# Mutating an antibody against an Arthrobacter DUF427 protein

The surface this antibody covers is a patchwork of strands and loops, with exposed backbone, aromatic side chains and charges of both signs. It belongs to a DUF427 domain-containing protein from Arthrobacter, and the binder is an Fv, a pair of variable domains.

Target sequence: MPKAVWNNQVIAESATTVLVEGNHYFPKDSVKEEFFRPSPTQTTCPWKGQAHYVTLEADGKQSVDAGWFYPQPKDAAQNIKDHYAFWRDVVVTD

Starting binder: VH: QVQLVQSGAEVKKPGASVKVSCKASGYTFTSSDIHWVRQAPGQGLEWMGNIIPANGYTNYAEKFKNRVTMTRDTSISTAYMELSRLRSDDTAVYYCAREGSNGRFRYWGQGTLVTVSS VL: DIVMTQSPLSLPVTPGEPASISCRSSQNLPESPDKSPLEWYLQKPGQSPQLLIYKISNRASGVPDRFSGSGSGTDFTLKISRVEAEDVGVYYCFQSVGLTATFGQGTKVEIK

The predicted pose of the binder on its target:
Amino acid sequence: MPKAVWNNQVIAESATTVLVEGNHYFPKDSVKEEFFRPSPTQTTCPWKGQAHYVTLEADGKQSVDAGWFYPQPKDAAQNIKDHYAFWRDVVVTD
Amino acid sequence: QVQLVQSGAEVKKPGASVKVSCKASGYTFTSSDIHWVRQAPGQGLEWMGNIIPANGYTNYAEKFKNRVTMTRDTSISTAYMELSRLRSDDTAVYYCAREGSNGRFRYWGQGTLVTVSS
Amino acid sequence: DIVMTQSPLSLPVTPGEPASISCRSSQNLPESPDKSPLEWYLQKPGQSPQLLIYKISNRASGVPDRFSGSGSGTDFTLKISRVEAEDVGVYYCFQSVGLTATFGQGTKVEIK
């Protein structure tokens, strides 16, 4: 079962992730949003749309922009709407 | 466990079309993209395009845009690549590949030889 | 489309020697969280291609540590610290930063 681990804690786990460009996109209801903090960072993908980011925070530790999502994905990427993906010090396994 | 099994070799005449199938098993078919890559005899790999099985959206390499159609049938977990107006230089092995975690093309089909000859 | 240029195209090696393969892109391959900008594939004789390296420098599962990837921008390198007989085949670099993707021409590694 795909899961995301950060700071020795499982922050997302789901059997129904979507794999896009080698990344697991976790359904919103499978992530532990208590670790998420808002981030002003945004980037643009030509076919997925505007990515928004979250910073992970727990126990005085932070991982800036360690998660991303597309709140208004373009037509080809509607399957990852309301999904989160992770990078940096987040370990994502199958 | 993840398996991609392609249809068998085909021989075609110039001007015809070919449709290669790629049947997926061992995972949820709509959870990842299928890509098509070809290799002419003695030549390198050439990316042709991809399809998103969940919604049917495709992206094609410019070289193939006017002749290739990629489709899928989610009820039988099968992707298809159809190449029209075949010419002799379309003779190649055609591979399907599935996206995986930690890398784009972790899983490859066995390849399908398409021979175009008069 | 982004052109990927490999050098050399043919690389005869003696087992136990190091090998190095260069890959140059026609455009900068930016690193972003959602992309694996550069990957390396090996096609052994008679087999489908297999993934060796993703995201420039990460080894795929089961790939021996004698393989390493490096680089940034437009210049990338695959190194094999000590070539073994099982390493023969054609090595391809691969980029997929945009809507479409491109392989390099391949580098044939063979025992001399």

Numbering runs sequentially along each chain, not by an antibody scheme. All structures and outcomes here are computed predictions, not measurements. Each step is compared with the current lead, initially the starting binder.

## Step 1: heavy-chain S31Q and light-chain D34S

Problem: Heavy-chain S31, in CDR-H1, makes a backbone hydrogen bond with target L19. Light-chain D34, in CDR-L1, forms a salt bridge with target K48, hydrogen-bonds to N23 and Y70, and rests on W68 near the like-charged E21. Would these mutations make predicted binding worse or better?

Solution: Worse. Q31 adds hydrogen bonds to the backbone of target A15 and T17, but S34 loses K48 and Y70, and heavy-chain N102 loses its backbone bond to target G22. The losses probably outweigh the gains.

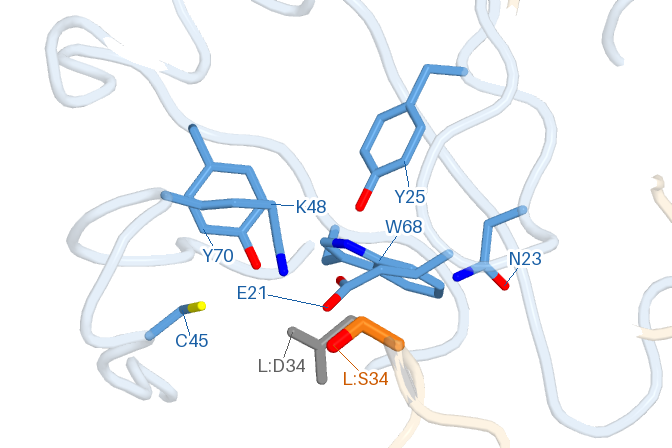
Light-chain D34S near target N23, K48 and Y70, with the old side chain gray, the new one orange and target residues blue. Dashes in these pictures mark polar contacts in a single prediction; the description keeps to bonds found in a majority of the models.

## Step 2: heavy-chain E99V and light-chain K35Y

Problem: Heavy-chain E99, in CDR-H3, hydrogen-bonds to the backbone of target E21 and G22. Light-chain K35 forms a salt bridge with E21. If both were replaced, would predicted binding suffer?

Solution: Yes, badly, and no reliable pose emerges. Valine has no polar side chain and tyrosine no positive charge, so two holds on one target loop probably vanish together.

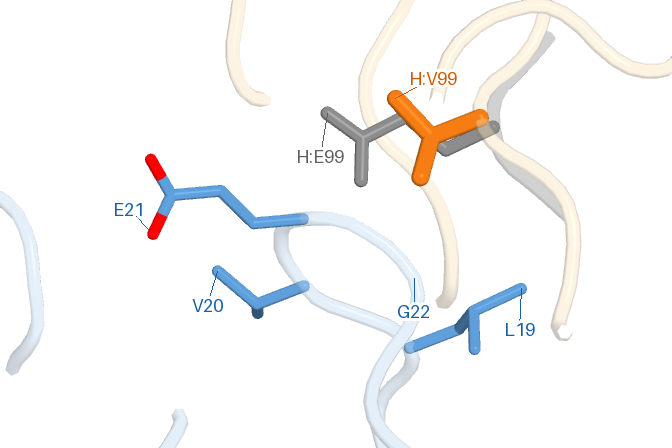
Heavy-chain E99V beside target E21 and G22.

## Step 3: heavy-chain G100N and light-chain P33L

Problem: Heavy-chain G100 grazes target L19 and G22, while light-chain P33 nestles against target Y53, W68 and W87. What is the predicted impact on binding strength?

Solution: It falls sharply, and the binder cannot be placed with confidence. Both replacements are larger, so crowding at either site is plausible.

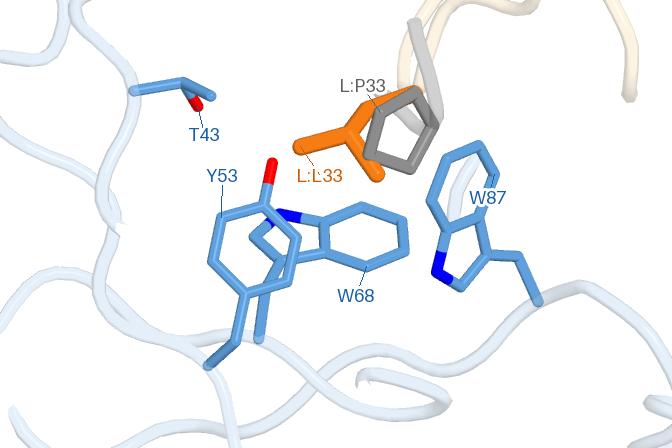
Light-chain P33L among target Y53, W68 and W87.

## Step 4: heavy-chain S32H and light-chain D34L

Problem: Heavy-chain S32 lies against target L19, and light-chain D34 pairs with target K48. Is the mutant expected to bind worse or better?

Solution: Far worse, with no dependable model of the complex. Leucine cannot form a salt bridge, and histidine may be too bulky beside L19.

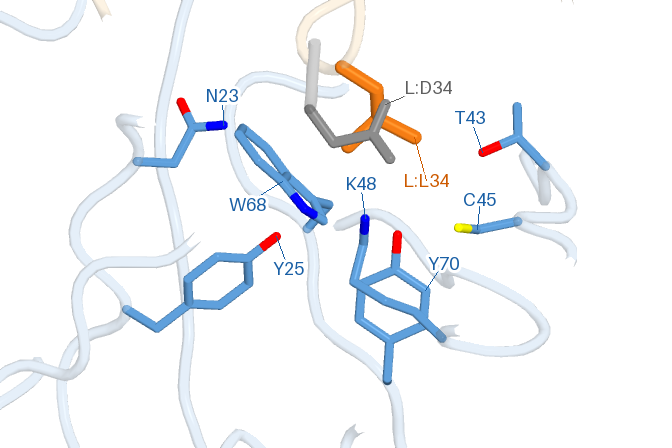
Light-chain D34L near target K48, W68 and Y70.

## Step 5: heavy-chain N55P/Y57I

Problem: In CDR-H2, N55 hydrogen-bonds to the backbone of target A76, and Y57 covers target D75 and A76. Would changing both hurt predicted binding?

Solution: Yes, severely, and the pose becomes uncertain. Proline cannot donate a hydrogen bond and may bend the loop, while isoleucine lacks tyrosine's flat face.

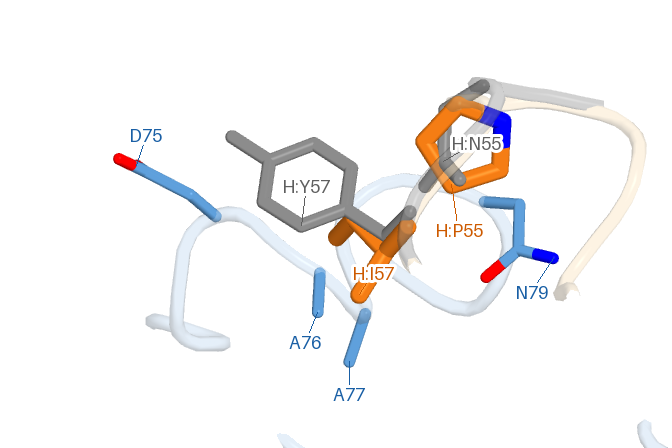
Heavy-chain N55P/Y57I, overlaid on the earlier design's pose, near target D75 and A76.

## Step 6: heavy-chain S31F and light-chain P33H

Problem: Heavy-chain S31 pairs with the backbone of target L19, and light-chain P33 touches target Y53, W68 and W87. How does modelled binding strength respond?

Solution: It drops steeply, leaving no trustworthy pose. Either new ring may need more room than its site offers.

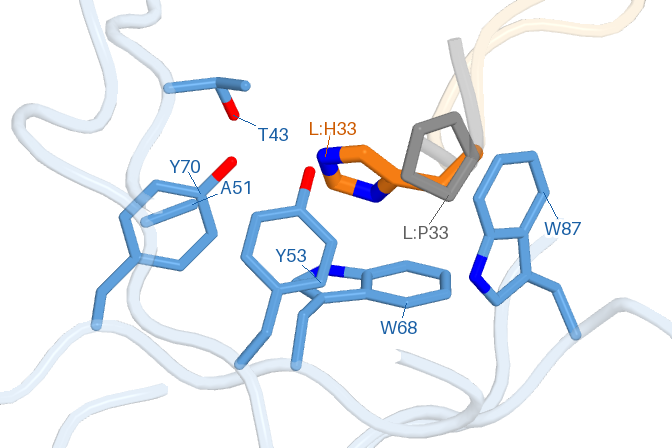
Light-chain P33H among target Y53, W68 and W87.

## Step 7: heavy-chain S31L and light-chain P33S

Problem: Again heavy-chain S31 starts beside target L19, and light-chain P33 against the three target aromatics. Would this pair make predicted binding worse or better?

Solution: Better, and it becomes the current lead. L31 keeps the backbone bond and packs against target T16 and V18. S33 retains all three aromatic contacts and hydrogen-bonds to Y53, while heavy-chain E99 gains contact with target L19 and V20. Added nonpolar packing and a well-placed hydroxyl may both contribute.

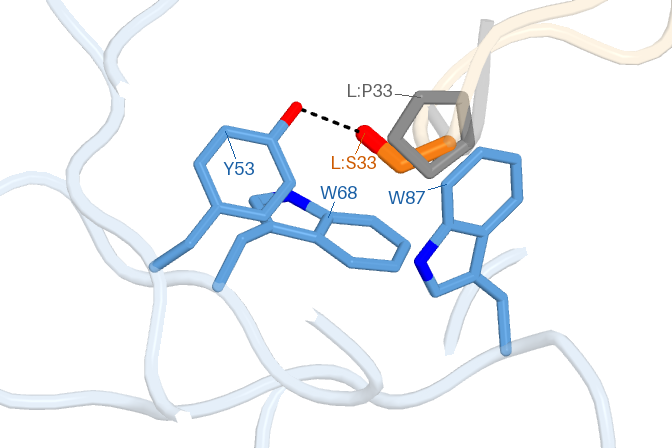
Light-chain P33S with target Y53, W68 and W87.

## Step 8: heavy-chain L31N/N55F

Problem: L31 touches target T16, V18 and L19, and N55 bonds to the backbone of target A76. If both were mutated, would predicted binding suffer?

Solution: Yes, greatly. N31 trades T16 packing for a hydrogen bond to the T17 backbone. F55 spreads across target A76 to N79 without its predecessor's hydrogen bond. Heavy-chain Y57 shifts from target D75 toward W47, and heavy-chain E99 loses L19 and V20. Broader contact apparently cannot make up for a disturbed fit.

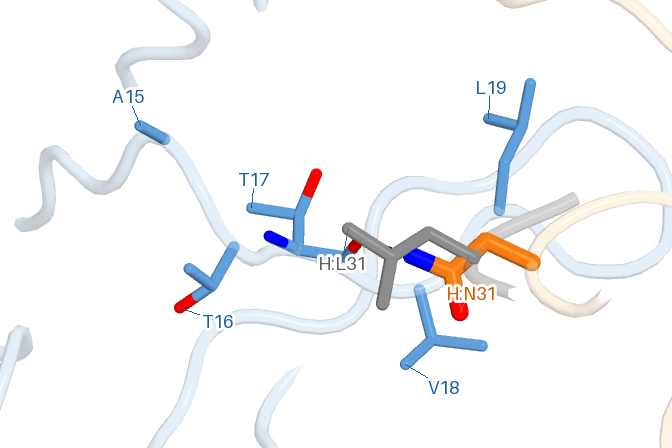
Heavy-chain L31N beside target T16, T17, V18 and L19.

## Step 9: heavy-chain G100Q/S101T

Problem: G100 only brushes target L19 and G22, while S101 rests on target H24 and hydrogen-bonds to D94. What happens to predicted binding strength?

Solution: It decreases greatly. Both new residues hydrogen-bond to D94, and T101 also bonds to H24, so the contacts do not explain the loss. Perhaps the loop needs glycine's flexibility at position 100.

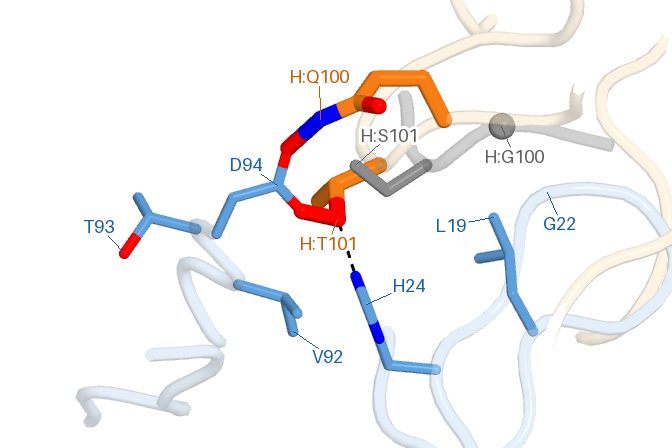
Heavy-chain G100Q/S101T near target H24 and D94.

## Step 10: heavy-chain I52F and light-chain D34P

Problem: Heavy-chain I52, in CDR-H2, leans on target W47, and light-chain D34 pairs with the adjacent target K48. Is the mutant predicted to bind worse or better?

Solution: Much worse, with no convincing pose. Proline removes the charge and constrains the backbone, and phenylalanine may crowd W47.

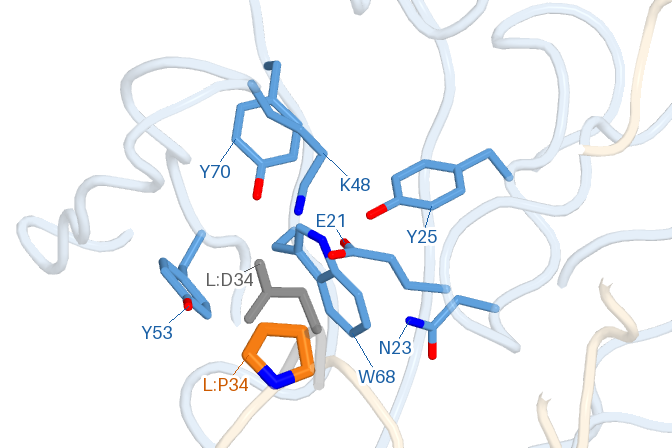
Light-chain D34P, overlaid on the earlier design's pose, near target N23, K48 and W68.

## Step 11: heavy-chain I52Y and light-chain D34V

Problem: Heavy-chain I52 still contacts target W47, and light-chain D34 still bonds to target K48 and Y70. Would these replacements weaken modelled binding?

Solution: Yes, drastically, and the placement is again unreliable. Valine offers no charge, and tyrosine may be too large. Both aromatics at position 52 accompany a loss of D34, so their own effect remains unknown.

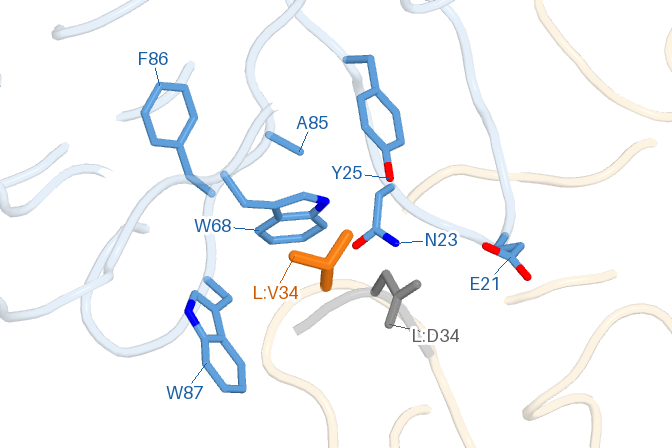
Light-chain D34V, overlaid on the earlier design's pose, near target N23, Y25 and W68.

## Step 12: heavy-chain N55Q and light-chain D34N

Problem: Heavy-chain N55 bonds to the backbone of target A76, and light-chain D34 to target K48. What is the expected impact of these conservative mutations?

Solution: Predicted binding strength plunges, and no pose is well supported. Glutamine keeps the amide but lengthens its reach, while asparagine keeps aspartate's shape but drops its charge. Exact reach, charge or both seem to matter.

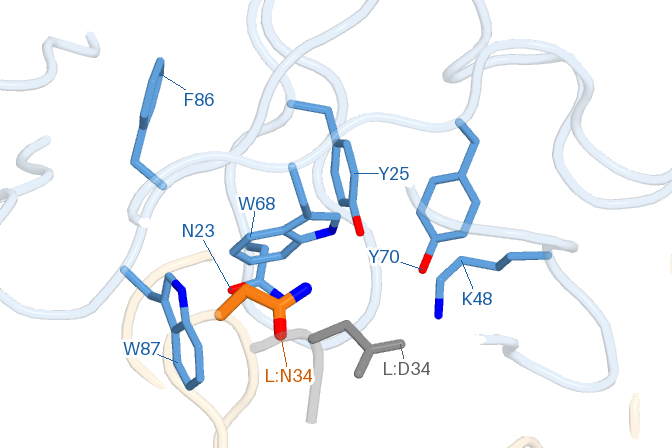
Light-chain D34N, overlaid on the earlier design's pose, near target K48, W68 and Y70.

## Step 13: heavy-chain Y57M/G103R

Problem: Y57 covers target D75 and A76, and G103, in CDR-H3, scarcely meets target G22. Would the mutations make predicted binding worse or better?

Solution: Far worse, and the complex cannot be modelled confidently. Losing the flat ring or inserting a long, charged side chain could each be responsible.

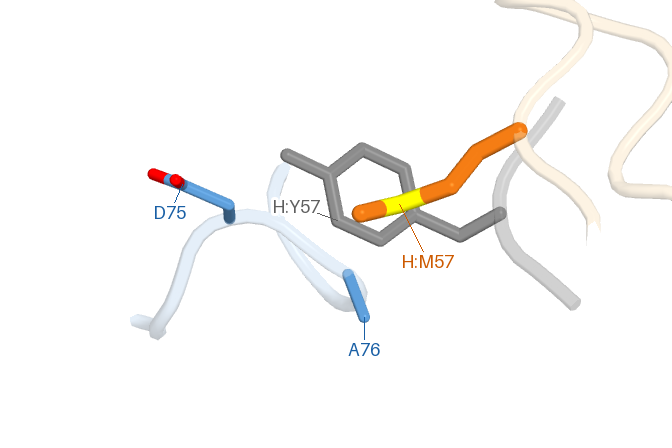
Heavy-chain Y57M beside target D75 and A76.

## Step 14: heavy-chain S32T/S101T

Problem: S32 touches target L19, and S101 contacts target H24 and D94. If each gained a methyl group, would predicted binding suffer?

Solution: No, it improves, making this the current lead. T32 stays against L19, and T101 adds a hydrogen bond to H24 while keeping D94, although heavy-chain E99 loses target V20. Threonine may hold the hydroxyl in place more firmly. Since S101T also appears in step 9, G100Q is the likelier cause of that loss.

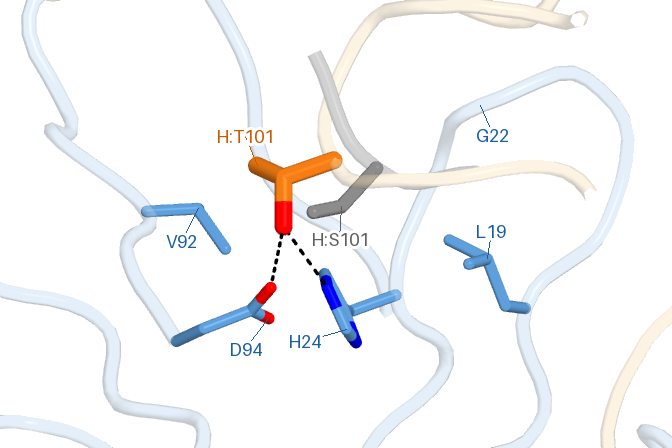
Heavy-chain S101T with target H24 and D94.

## Step 15: heavy-chain G100V/R104H

Problem: G100 lies just within reach of target L19 and G22, and R104 packs against target E21. How does computed binding strength change?

Solution: It falls a long way, with no credible pose. Valine may strain a loop suited to glycine, and histidine gives up arginine's length and dependable positive charge beside an acid.

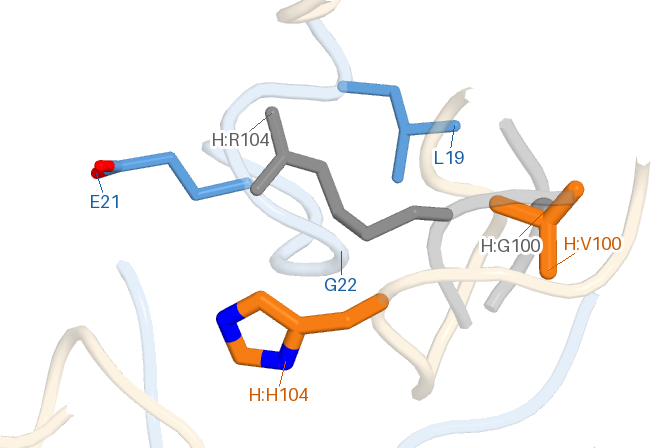
Heavy-chain G100V/R104H near target L19, E21 and G22.

## Step 16: heavy-chain G103V and light-chain A101L

Problem: Heavy-chain G103 skims target G22, and light-chain A101, in CDR-L3, has no consistent target contact. Is the mutant expected to bind worse or better?

Solution: Better, so it becomes the current lead. Neither residue gains a contact, and light-chain D34, K35 and L99 lose packing against target K48, E21 and W47, respectively. The contacts do not explain the gain, though the larger side chains might brace the binder's own loops.

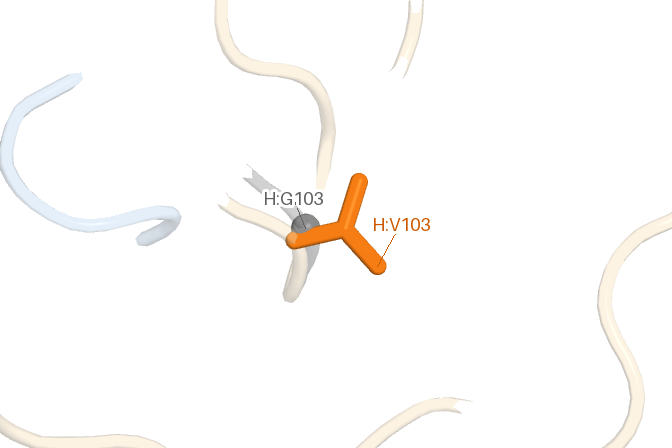
Heavy-chain G103V, with no target residue close enough to be drawn.

## Step 17: heavy-chain T32E and light-chain S32P

Problem: Heavy-chain T32 packs against target L19 and now hydrogen-bonds to its backbone. Light-chain S32 lightly touches target W87. Would replacing them hurt predicted binding?

Solution: Yes, heavily, and no secure pose remains. Glutamate puts a charge beside a leucine, and proline may distort CDR-L1.

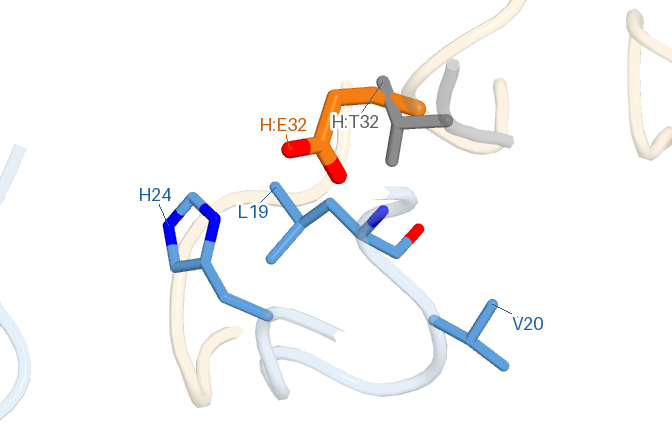
Heavy-chain T32E, overlaid on the earlier design's pose, near target L19, V20 and H24.

## What this target wants from a binder

The best design comes from step 16 and carries heavy-chain S31L/S32T/S101T/G103V and light-chain P33S/A101L. It has a confidently modelled interface and is predicted to bind far better than the starting binder.

Final binder: VH: QVQLVQSGAEVKKPGASVKVSCKASGYTFTLTDIHWVRQAPGQGLEWMGNIIPANGYTNYAEKFKNRVTMTRDTSISTAYMELSRLRSDDTAVYYCAREGTNVRFRYWGQGTLVTVSS VL: DIVMTQSPLSLPVTPGEPASISCRSSQNLPESSDKSPLEWYLQKPGQSPQLLIYKISNRASGVPDRFSGSGSGTDFTLKISRVEAEDVGVYYCFQSVGLTLTFGQGTKVEIK

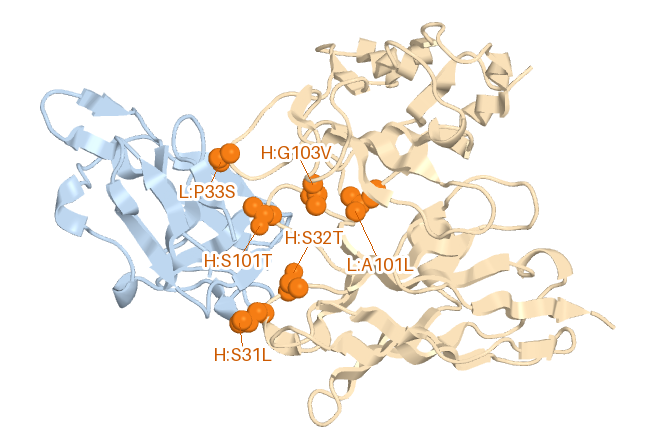
The final complex, with the target pale blue, the binder pale orange and side chains that differ from the start as orange spheres.

Because every mutation comes with a partner, preferences at single positions are inferences. Along target T16 to H24, the predictions favor a nonaromatic, hydrophobic side chain at heavy-chain 31 and small hydroxyl-bearing ones at heavy-chain 32 and 101. They also favor keeping heavy-chain E99 and N102 bonded to the target backbone, with heavy-chain R104 and light-chain K35 beside target E21.

Against target Y53, W68 and W87, they favor a small polar residue at light-chain 33, followed by aspartate at 34 to pair with target K48. In CDR-H2, they favor retaining I52 on target W47, N55's hydrogen bond to A76, and Y57's ring over D75 and A76. Hydrophobic residues at heavy-chain 103 and light-chain 101 may help indirectly.

The predictions disfavor replacing light-chain D34 or heavy-chain G100, or putting bulky side chains at heavy-chain 32 or light-chain 33. Extra contacts alone do not ensure a better design, and the modelled gains come with the existing salt bridges left in place.